# Fitting a helical minibinder to RibD

A tryptophan sits in a surface loop of the riboflavin biosynthesis protein RibD from Actinomycetes, with another immediately beside it. The site takes in this aromatic loop, a neighbouring hydrophobic surface and an acidic edge. Our binder is a 94-residue helical miniprotein.

Target sequence: MCEEERAMNRRTGGVVCDITVSADGYSAGLHQSEERPFGDDGGDGSGDKLHAWMFDTPDENRAEVDRLTAAGAFIMGRNMFGPVRGEWDRRWNGWWGDDPPFHGPVFVLTHHAREPQPMDGGTTYHFVTDGITSALSHARAAAGDGDVSVLGGATTINQYLAAGLVDELRLHIVPLTLGAGTRLFEGVPPLELEQVTSRPASLVTHVTYRVLS

Starting binder: DEDEEEDEIFEIAQEFRKELRKIAKKEFKKARKARKNGGSPKEVRKEFRKEVRKLFKKLRKQFEGSDNDYLFDEFTRNALFPVVLFFLELLKLA

Structure prediction before any mutation:
Amino acid sequence: MCEEERAMNRRTGGVVCDITVSADGYSAGLHQSEERPFGDDGGDGSGDKLHAWMFDTPDENRAEVDRLTAAGAFIMGRNMFGPVRGEWDRRWNGWWGDDPPFHGPVFVLTHHAREPQPMDGGTTYHFVTDGITSALSHARAAAGDGDVSVLGGATTINQYLAAGLVDELRLHIVPLTLGAGTRLFEGVPPLELEQVTSRPASLVTHVTYRVLS
Amino acid sequence: DEDEEEDEIFEIAQEFRKELRKIAKKEFKKARKARKNGGSPKEVRKEFRKEVRKLFKKLRKQFEGSDNDYLFDEFTRNALFPVVLFFLELLKLA
Repeated sequence: MCEEERAMNRRTGGVVCDITVSADGYSAGLHQSEERPFGDDGGDGSGDKLHAWMFDTPDENRAEVDRLTAAGAFIMGRNMFGPVRGEWDRRWNGWWGDDPPFHGPVFVLTHHAREPQPMDGGTTYHFVTDGITSALSHARAAAGDGDVSVLGGATTINQYLAAGLVDELRLHIVPLTLGAGTRLFEGVPPLELEQVTSRPASLVTHVTYRVLS
Repeated sequence: DEDEEEDEIFEIAQEFRKELRKIAKKEFKKARKARKNGGSPKEVRKEFRKEVRKLFKKLRKQFEGSDNDYLFDEFTRNALFPVVLFFLELLKLA
């Protein structure tokens, strides 16, 4: 193998998504209009049962938990960043205080411009107004050889899936149904997926898919 | 009316964030102390979860008494993300 082929074989970071979903494909429950068939599964802590694999059995799932913050750059939707939409007339610098856990660049998808917000500990929030392709371009540049993680929620992940921009999809499938809510793959054309790994655990099944182009 | 709704949601979010950060700071301190002294990280993680459940119960009461009750599910979905990330930080400390 010549030197040029070896250089071409160097790992280049990918676009990765992690998302917890119910067995029937919902990443979050919605208010059930006429009935609440799941009782308190979203009522007293919205998604507490969906995330029990992290909270109740983190040691069993440590590898999957550790990967959630291991990327070189991150993308998130506006709703994941803060509680309100619209202009930035109320100062909000994220949920986490002065030292967020990302320790790297975070690109927030929004329709309203804002100057980058450096934080302690190496996190900088960037506010991208020209869509998911632009956010990814900036995130790839910032990540270098590292992965870019699309943090979600499902709406944001669905946009990246529909645009063909996701390389690896990591599903954390929990043993309950929600019946309604924010559905993973909503608006996404049929995809071909290659199963890379699957690992059953006591409260969750982890499946890693490579998204085929 | 929409401006008043967003003001109420923003105030609830600020209070939730303040309380969550207080819980996180307390439990991070306990985690560091337990690590130094060879204590159990399981008890710290269990306490964090217990305190966060109390916080979500308080949050539910705030929405039940307001014109914004219909937004509870959406708000809690968004608020759960920082809880997850604080918990991941706690795991790294212990």

All structures and binding effects here are predicted by computation, and none is measured in a laboratory. Each trial makes substitutions in the parent, the best binder so far, and is compared with it.

## The tryptophan loop and the hydrophobic centre

Trial 1 combines p.Arg21Tyr, p.Thr76Asp and p.Ala79Tyr, and predicted binding is weaker. In binder helix 1, Arg21 hydrogen-bonds to the backbone of target Gly94, whereas tyrosine finds no lasting partner. In helix 3, Tyr79 gains packing against target Trp95, and position 76 stays uninvolved. The new packing may not repay the lost bond.

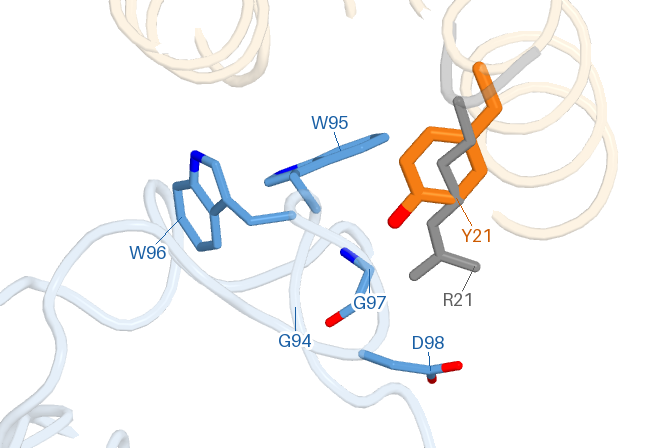
The substitution p.Arg21Tyr near target Gly94 and Trp95, with the old side chain gray, the new one orange and target residues blue. Dashes in these pictures mark polar contacts in a single prediction; the text follows the consensus of the predictions, so the two can differ.

With p.Ala13Val, p.Pro82Ala and p.Val83Lys, trial 2 is far less likely to bind, by the model, and has no reliable placement. The parent's Ala13 fits against target Pro83, Trp92 and Trp95, its Pro82 against Trp95 and Trp96, and its Val83 against Phe55. Crowding the first spot or putting charge in the last could be costly.

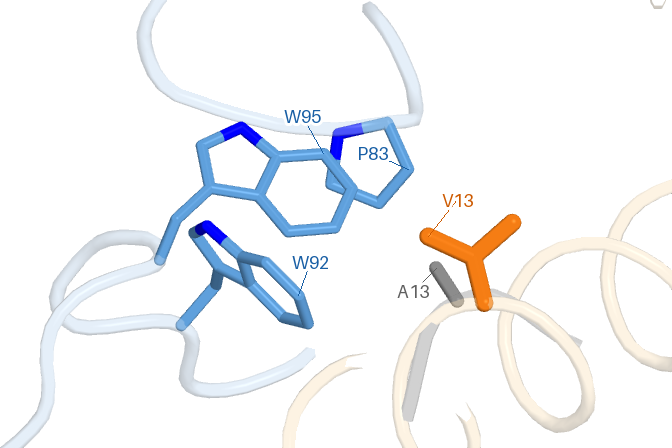
A view of p.Ala13Val beside target Pro83, Trp92 and Trp95, with the variant laid onto the parent's pose.

Trial 3 introduces p.Phe10Tyr, p.Arg45Lys and p.Phe81Pro, giving a much poorer predicted binder. It cannot be docked with confidence. In the parent, Phe10 meets target Val84, Arg90 and Trp92, while Arg45, in helix 2, pairs with target Asp59. I suspect proline most: it removes a ring lodged among target Met76, Met80, Trp96, Phe102 and Leu151, and may distort helix 3.

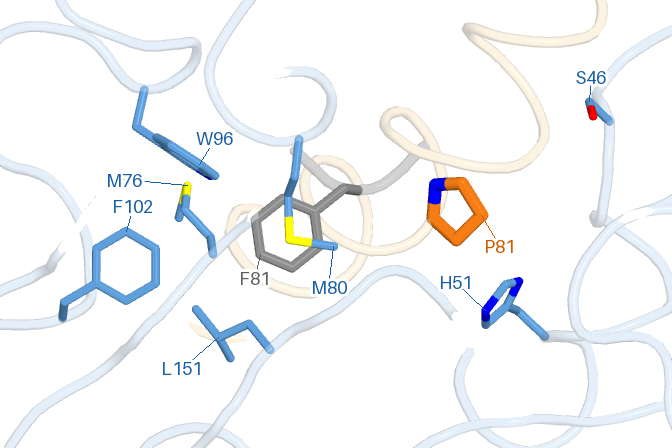
Target Met76, Met80, Trp96 and Phe102 around p.Phe81Pro, with the variant superposed on the parent's pose.

In trial 4, p.Asp3Gln, p.Gln14Lys and p.Asn78Ile leave predicted binding essentially unchanged. Binder positions 3 and 14 only graze the target, before and after. Ile78 keeps the asparagine's contact with target Asn79 and adds Trp95, to no evident benefit. The starting design remains the parent.

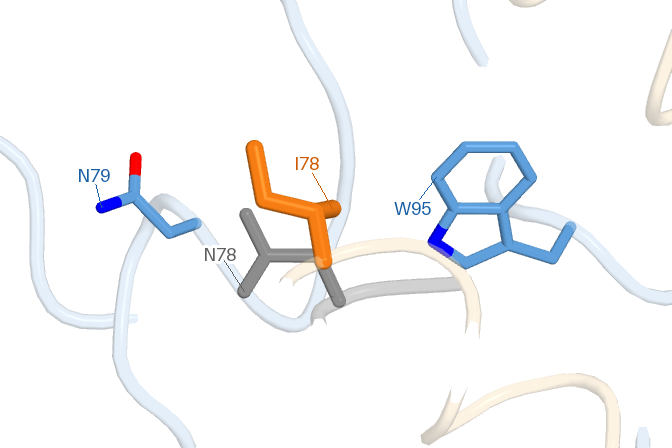
The substitution p.Asn78Ile next to target Asn79 and Trp95.

## The acidic edge and the central helix

Trial 5 makes p.Gln14Leu, p.Phe16Val and p.Arg49Asn, and the modelled interaction gets much weaker. Binder Arg49 forms salt bridges with target Asp48 and Asp56 and leans on Phe55; the shorter, neutral asparagine offers only a hydrogen bond to Asp48 and contact with Ser46. Leu14 now packs against target Trp92 and Val16 still reaches Trp95, but the binder shifts. Losing the charge pairing is a plausible cause.

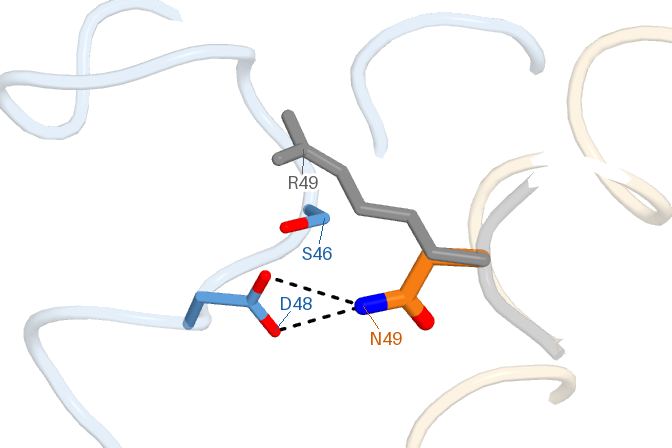
Target Ser46 and Asp48 beside p.Arg49Asn, with the old binder laid onto the new pose.

The set in trial 6, p.Ile9Gln, p.Arg77Asn and p.Phe81Leu, is predicted to weaken binding sharply. No dependable pose emerges. The parent's Ile9 only brushes target Pro83, and its Arg77 rests on Ala28. Leucine, like proline earlier, may fail to fill the hydrophobic space around binder Phe81, though neither is tested alone.

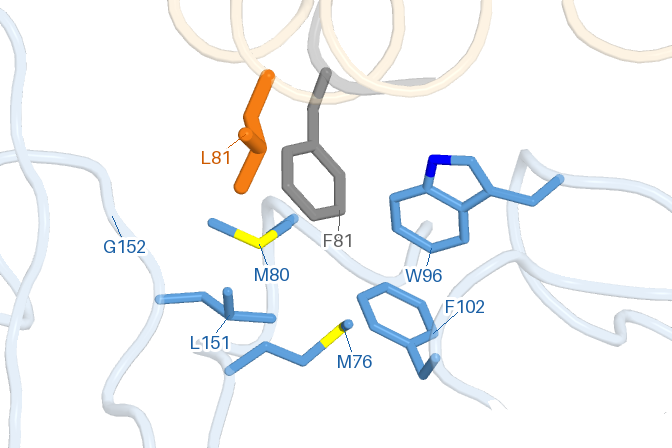
The substitution p.Phe81Leu among target Met76, Met80, Trp96, Phe102 and Leu151.

Trial 7 brings p.Ile9Leu, p.Arg53Lys and p.Leu80Met, and predicted binding is stronger. Leu9 settles against target Pro83, and the longer, flexible Met80 extends the leucine's contact with target His51 to Phe55. Lys53 gives up the arginine's salt bridges to target Asp44 and Asp48 and lies against Ser46. Better packing may outweigh that loss. This design becomes the parent.

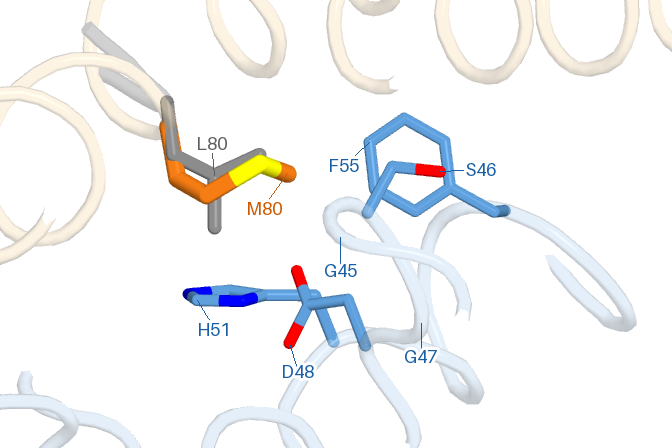
A view of p.Leu80Met with target Asp48, His51 and Phe55.

After p.Arg45Lys, p.Phe56Tyr and p.Leu91Glu in trial 8, the design is far less likely to bind, by the model. Its position on RibD is uncertain. The parent's Arg45 bridges to target Asp59, Phe56 lies on Gly45 and Ser46, and Leu91 covers Pro58. Glutamate at 91 would replace hydrophobic packing with negative charge near an acidic stretch, which could be unfavourable.

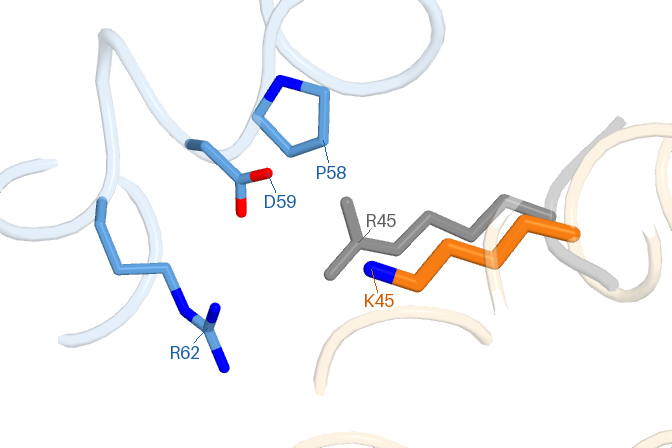
The substitution p.Arg45Lys near target Pro58, Asp59 and Arg62, with the variant placed on the parent's pose.

## Polar contacts along the loops

Trial 9, with p.Phe72Tyr, p.Asn78Ser and p.Leu88Val, yields a better predicted binder. Asn78 simply rests against target Asn79, but the small Ser78 hydrogen-bonds to that residue's backbone and to Trp95, and touches Pro83. Tyr72 reaches target His31, where phenylalanine has no regular contact, and Val88 keeps target Val65 while releasing Leu68. The serine's bonds are an attractive explanation, though the credit is shared. All three are carried forward.

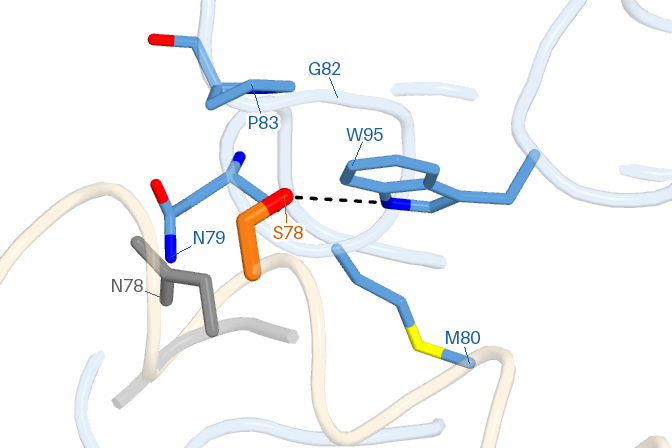
Target Asn79, Gly82, Pro83 and Trp95 around p.Asn78Ser.

Trial 10 tests p.Asp73Gln, p.Met80Leu and p.Glu89Tyr, and the modelled interaction becomes far weaker. The binder slides: Gln73 engages target Gln32 in place of the aspartate's hydrogen bonds to His31, and position 80 moves from target Gly47 to Phe38. Tyr89 keeps target Pro101 and adds a hydrogen bond to His103. These gains apparently fail to make up for the disturbed fit around His31.

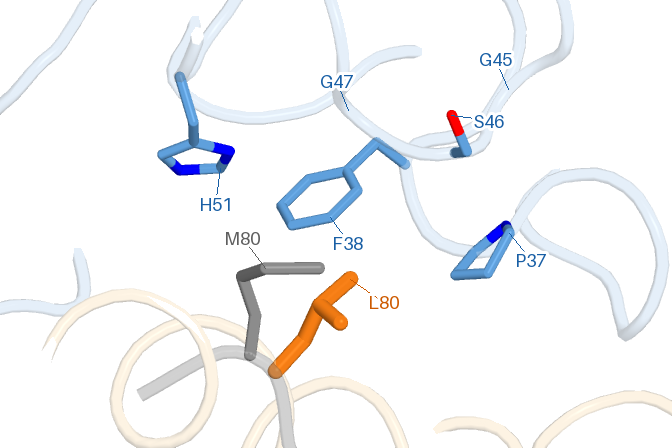
The substitution p.Met80Leu with target Phe38, Gly47 and His51.

In trial 11, p.Phe10Arg, p.Arg21Tyr and p.Phe86Asp are predicted to weaken binding greatly. The binder adopts a different pose. Arg10 only skims target Trp88, abandoning the phenylalanine's packing, and Asp86 loses target Trp96. Position 21 swaps target Gly97 for Trp92. Replacing aromatic rings with charges probably suits this tryptophan-rich surface poorly.

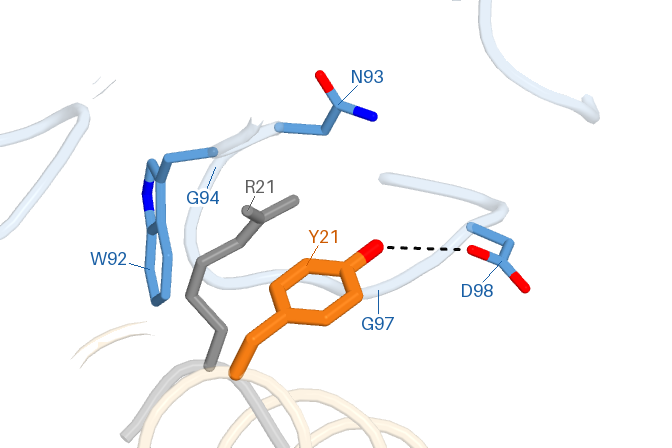
A view of p.Arg21Tyr near target Trp92 and Gly97, with the old binder superposed on the new pose.

For trial 12 the substitutions are p.Glu6Trp, p.Gln14Phe and p.Arg17Leu, and predicted binding is much weaker. Yet the binder's Trp6 gains packing on target Val84 and Arg85, and its Phe14 on Trp92. Leu17 still lies against target Trp92 and Trp95, but cannot make the arginine's hydrogen bond to the Gly94 backbone. That loss may matter, although the contacts hardly explain so large a drop.

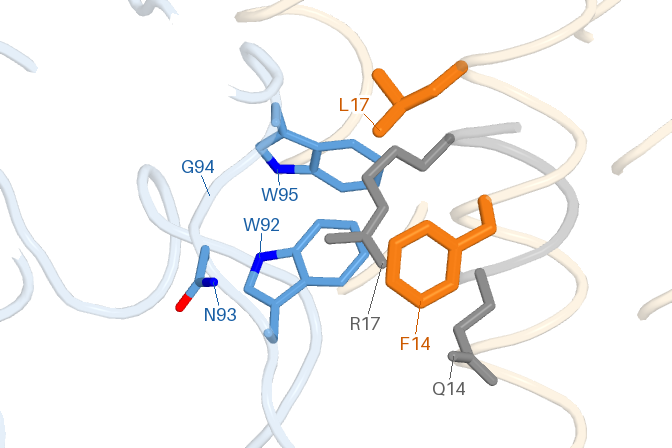
The substitutions p.Arg17Leu and p.Gln14Phe beside target Trp92, Gly94 and Trp95.

## The hydrophobic face and its borders

Trial 13 combines p.Arg77Leu, p.Ser78Asp and p.Leu85Arg into a far poorer predicted binder. The model finds no convincing arrangement. Arg77's contact with target Ala28 is at stake, and charges replace both Ser78, bonded to target Asn79 and Trp95, and Leu85, packed against Trp96, Pro101 and Phe102. Burying either charge is likely to be expensive.

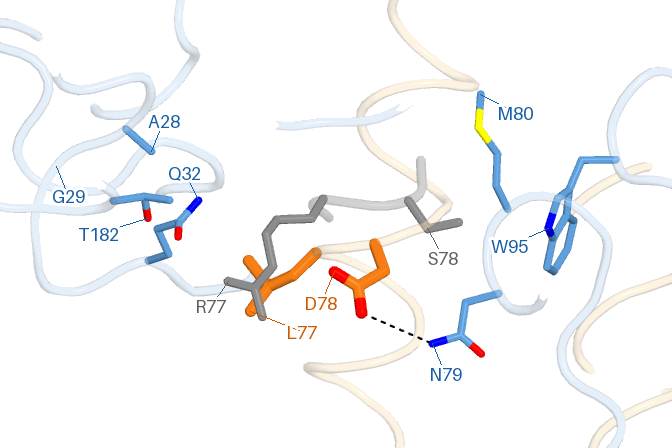
Target Ala28, Asn79 and Trp95 near p.Ser78Asp and p.Arg77Leu.

With p.Phe10Glu, p.Phe56Ser and p.Val84Ser in trial 14, the modelled interaction gets much weaker. Again, no pose is trustworthy. The parent's Phe10 sits against target Val84, Arg90 and Trp92, its own Val84 against target His51 and Met54, and its Phe56 just at the edge of Ser46. Making all three polar presumably strips away useful hydrophobic surface.

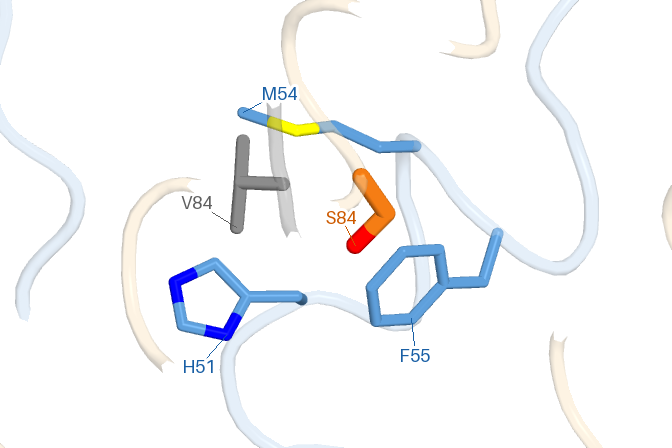
The substitution p.Val84Ser by target His51, Met54 and Phe55, with the variant laid onto the parent's pose.

Trial 15 makes p.Arg17Gln, p.Arg21Gln and p.Leu85Phe, and the design is more likely to bind, by the model. Gln17 preserves the arginine's packing and its hydrogen bond to the target's Gly94 backbone. Gln21 keeps target Gly97, adds Trp96 and hydrogen-bonds to the Trp95 backbone. Phe85 trades target Pro101 for Thr69, Met80 and Leu151 while retaining Trp96 and Phe102. Fuller packing and backbone bonding may both contribute, and all three substitutions are kept.

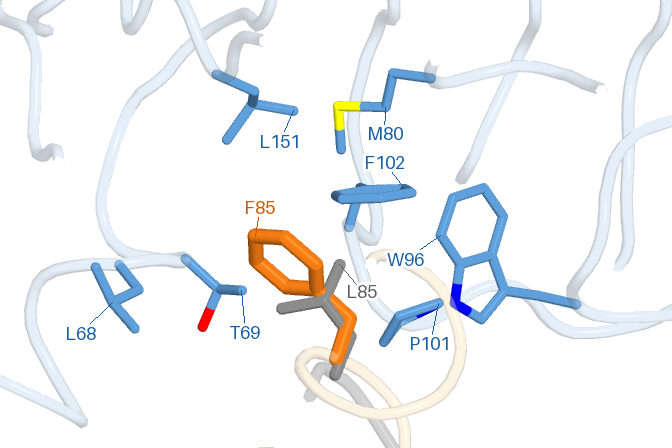
A view of p.Leu85Phe among target Thr69, Met80, Trp96, Phe102 and Leu151.

## What RibD asks of a binder

The best design comes from trial 15 and includes the substitutions from trials 7 and 9. Its predicted binding is much stronger than the starting design's, and its interface is confidently modelled.

Final binder: DEDEEEDELFEIAQEFQKELQKIAKKEFKKARKARKNGGSPKEVRKEFRKEVKKLFKKLRKQFEGSDNDYLYDEFTRSAMFPVVFFFVELLKLA

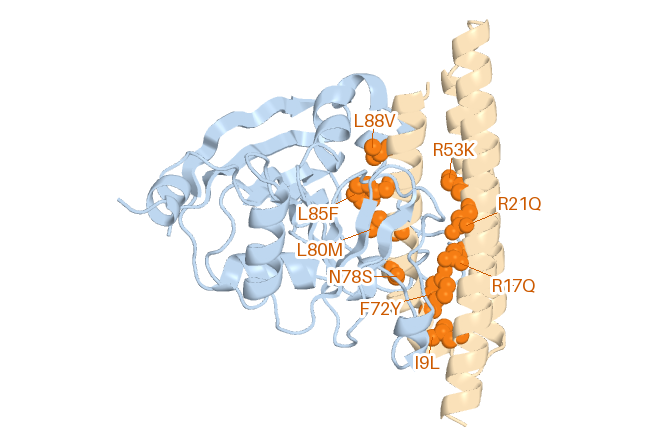
The whole final complex, with the target pale blue, the binder pale orange and side chains that differ from the start as orange spheres.

Since substitutions always come in groups, each preference is an inference. The predictions favor a hydrophobic face on binder helix 3, with phenylalanines at 81 and 85 near target Met80, flanked by Met80, Pro82, Val83, Val84, Phe86, Phe87, Val88 and Leu91 of the binder. On helix 1, they favor keeping Phe10 and a small residue at 13.

Along the target's tryptophan loop, they favor side chains that can hydrogen-bond while packing: glutamine at binder positions 17 and 21, and serine at 78. Near target His31, binder Asp73 appears worth retaining. The acidic edge seems to suit positive residues, with binder Arg45, Arg49 and Lys53 facing target Asp59 and Asp48.

The predictions argue against adding charge to the hydrophobic face, shrinking binder Phe81, placing tyrosine at 21, or adding bulky hydrophobic groups to helix 1 merely to gain contact.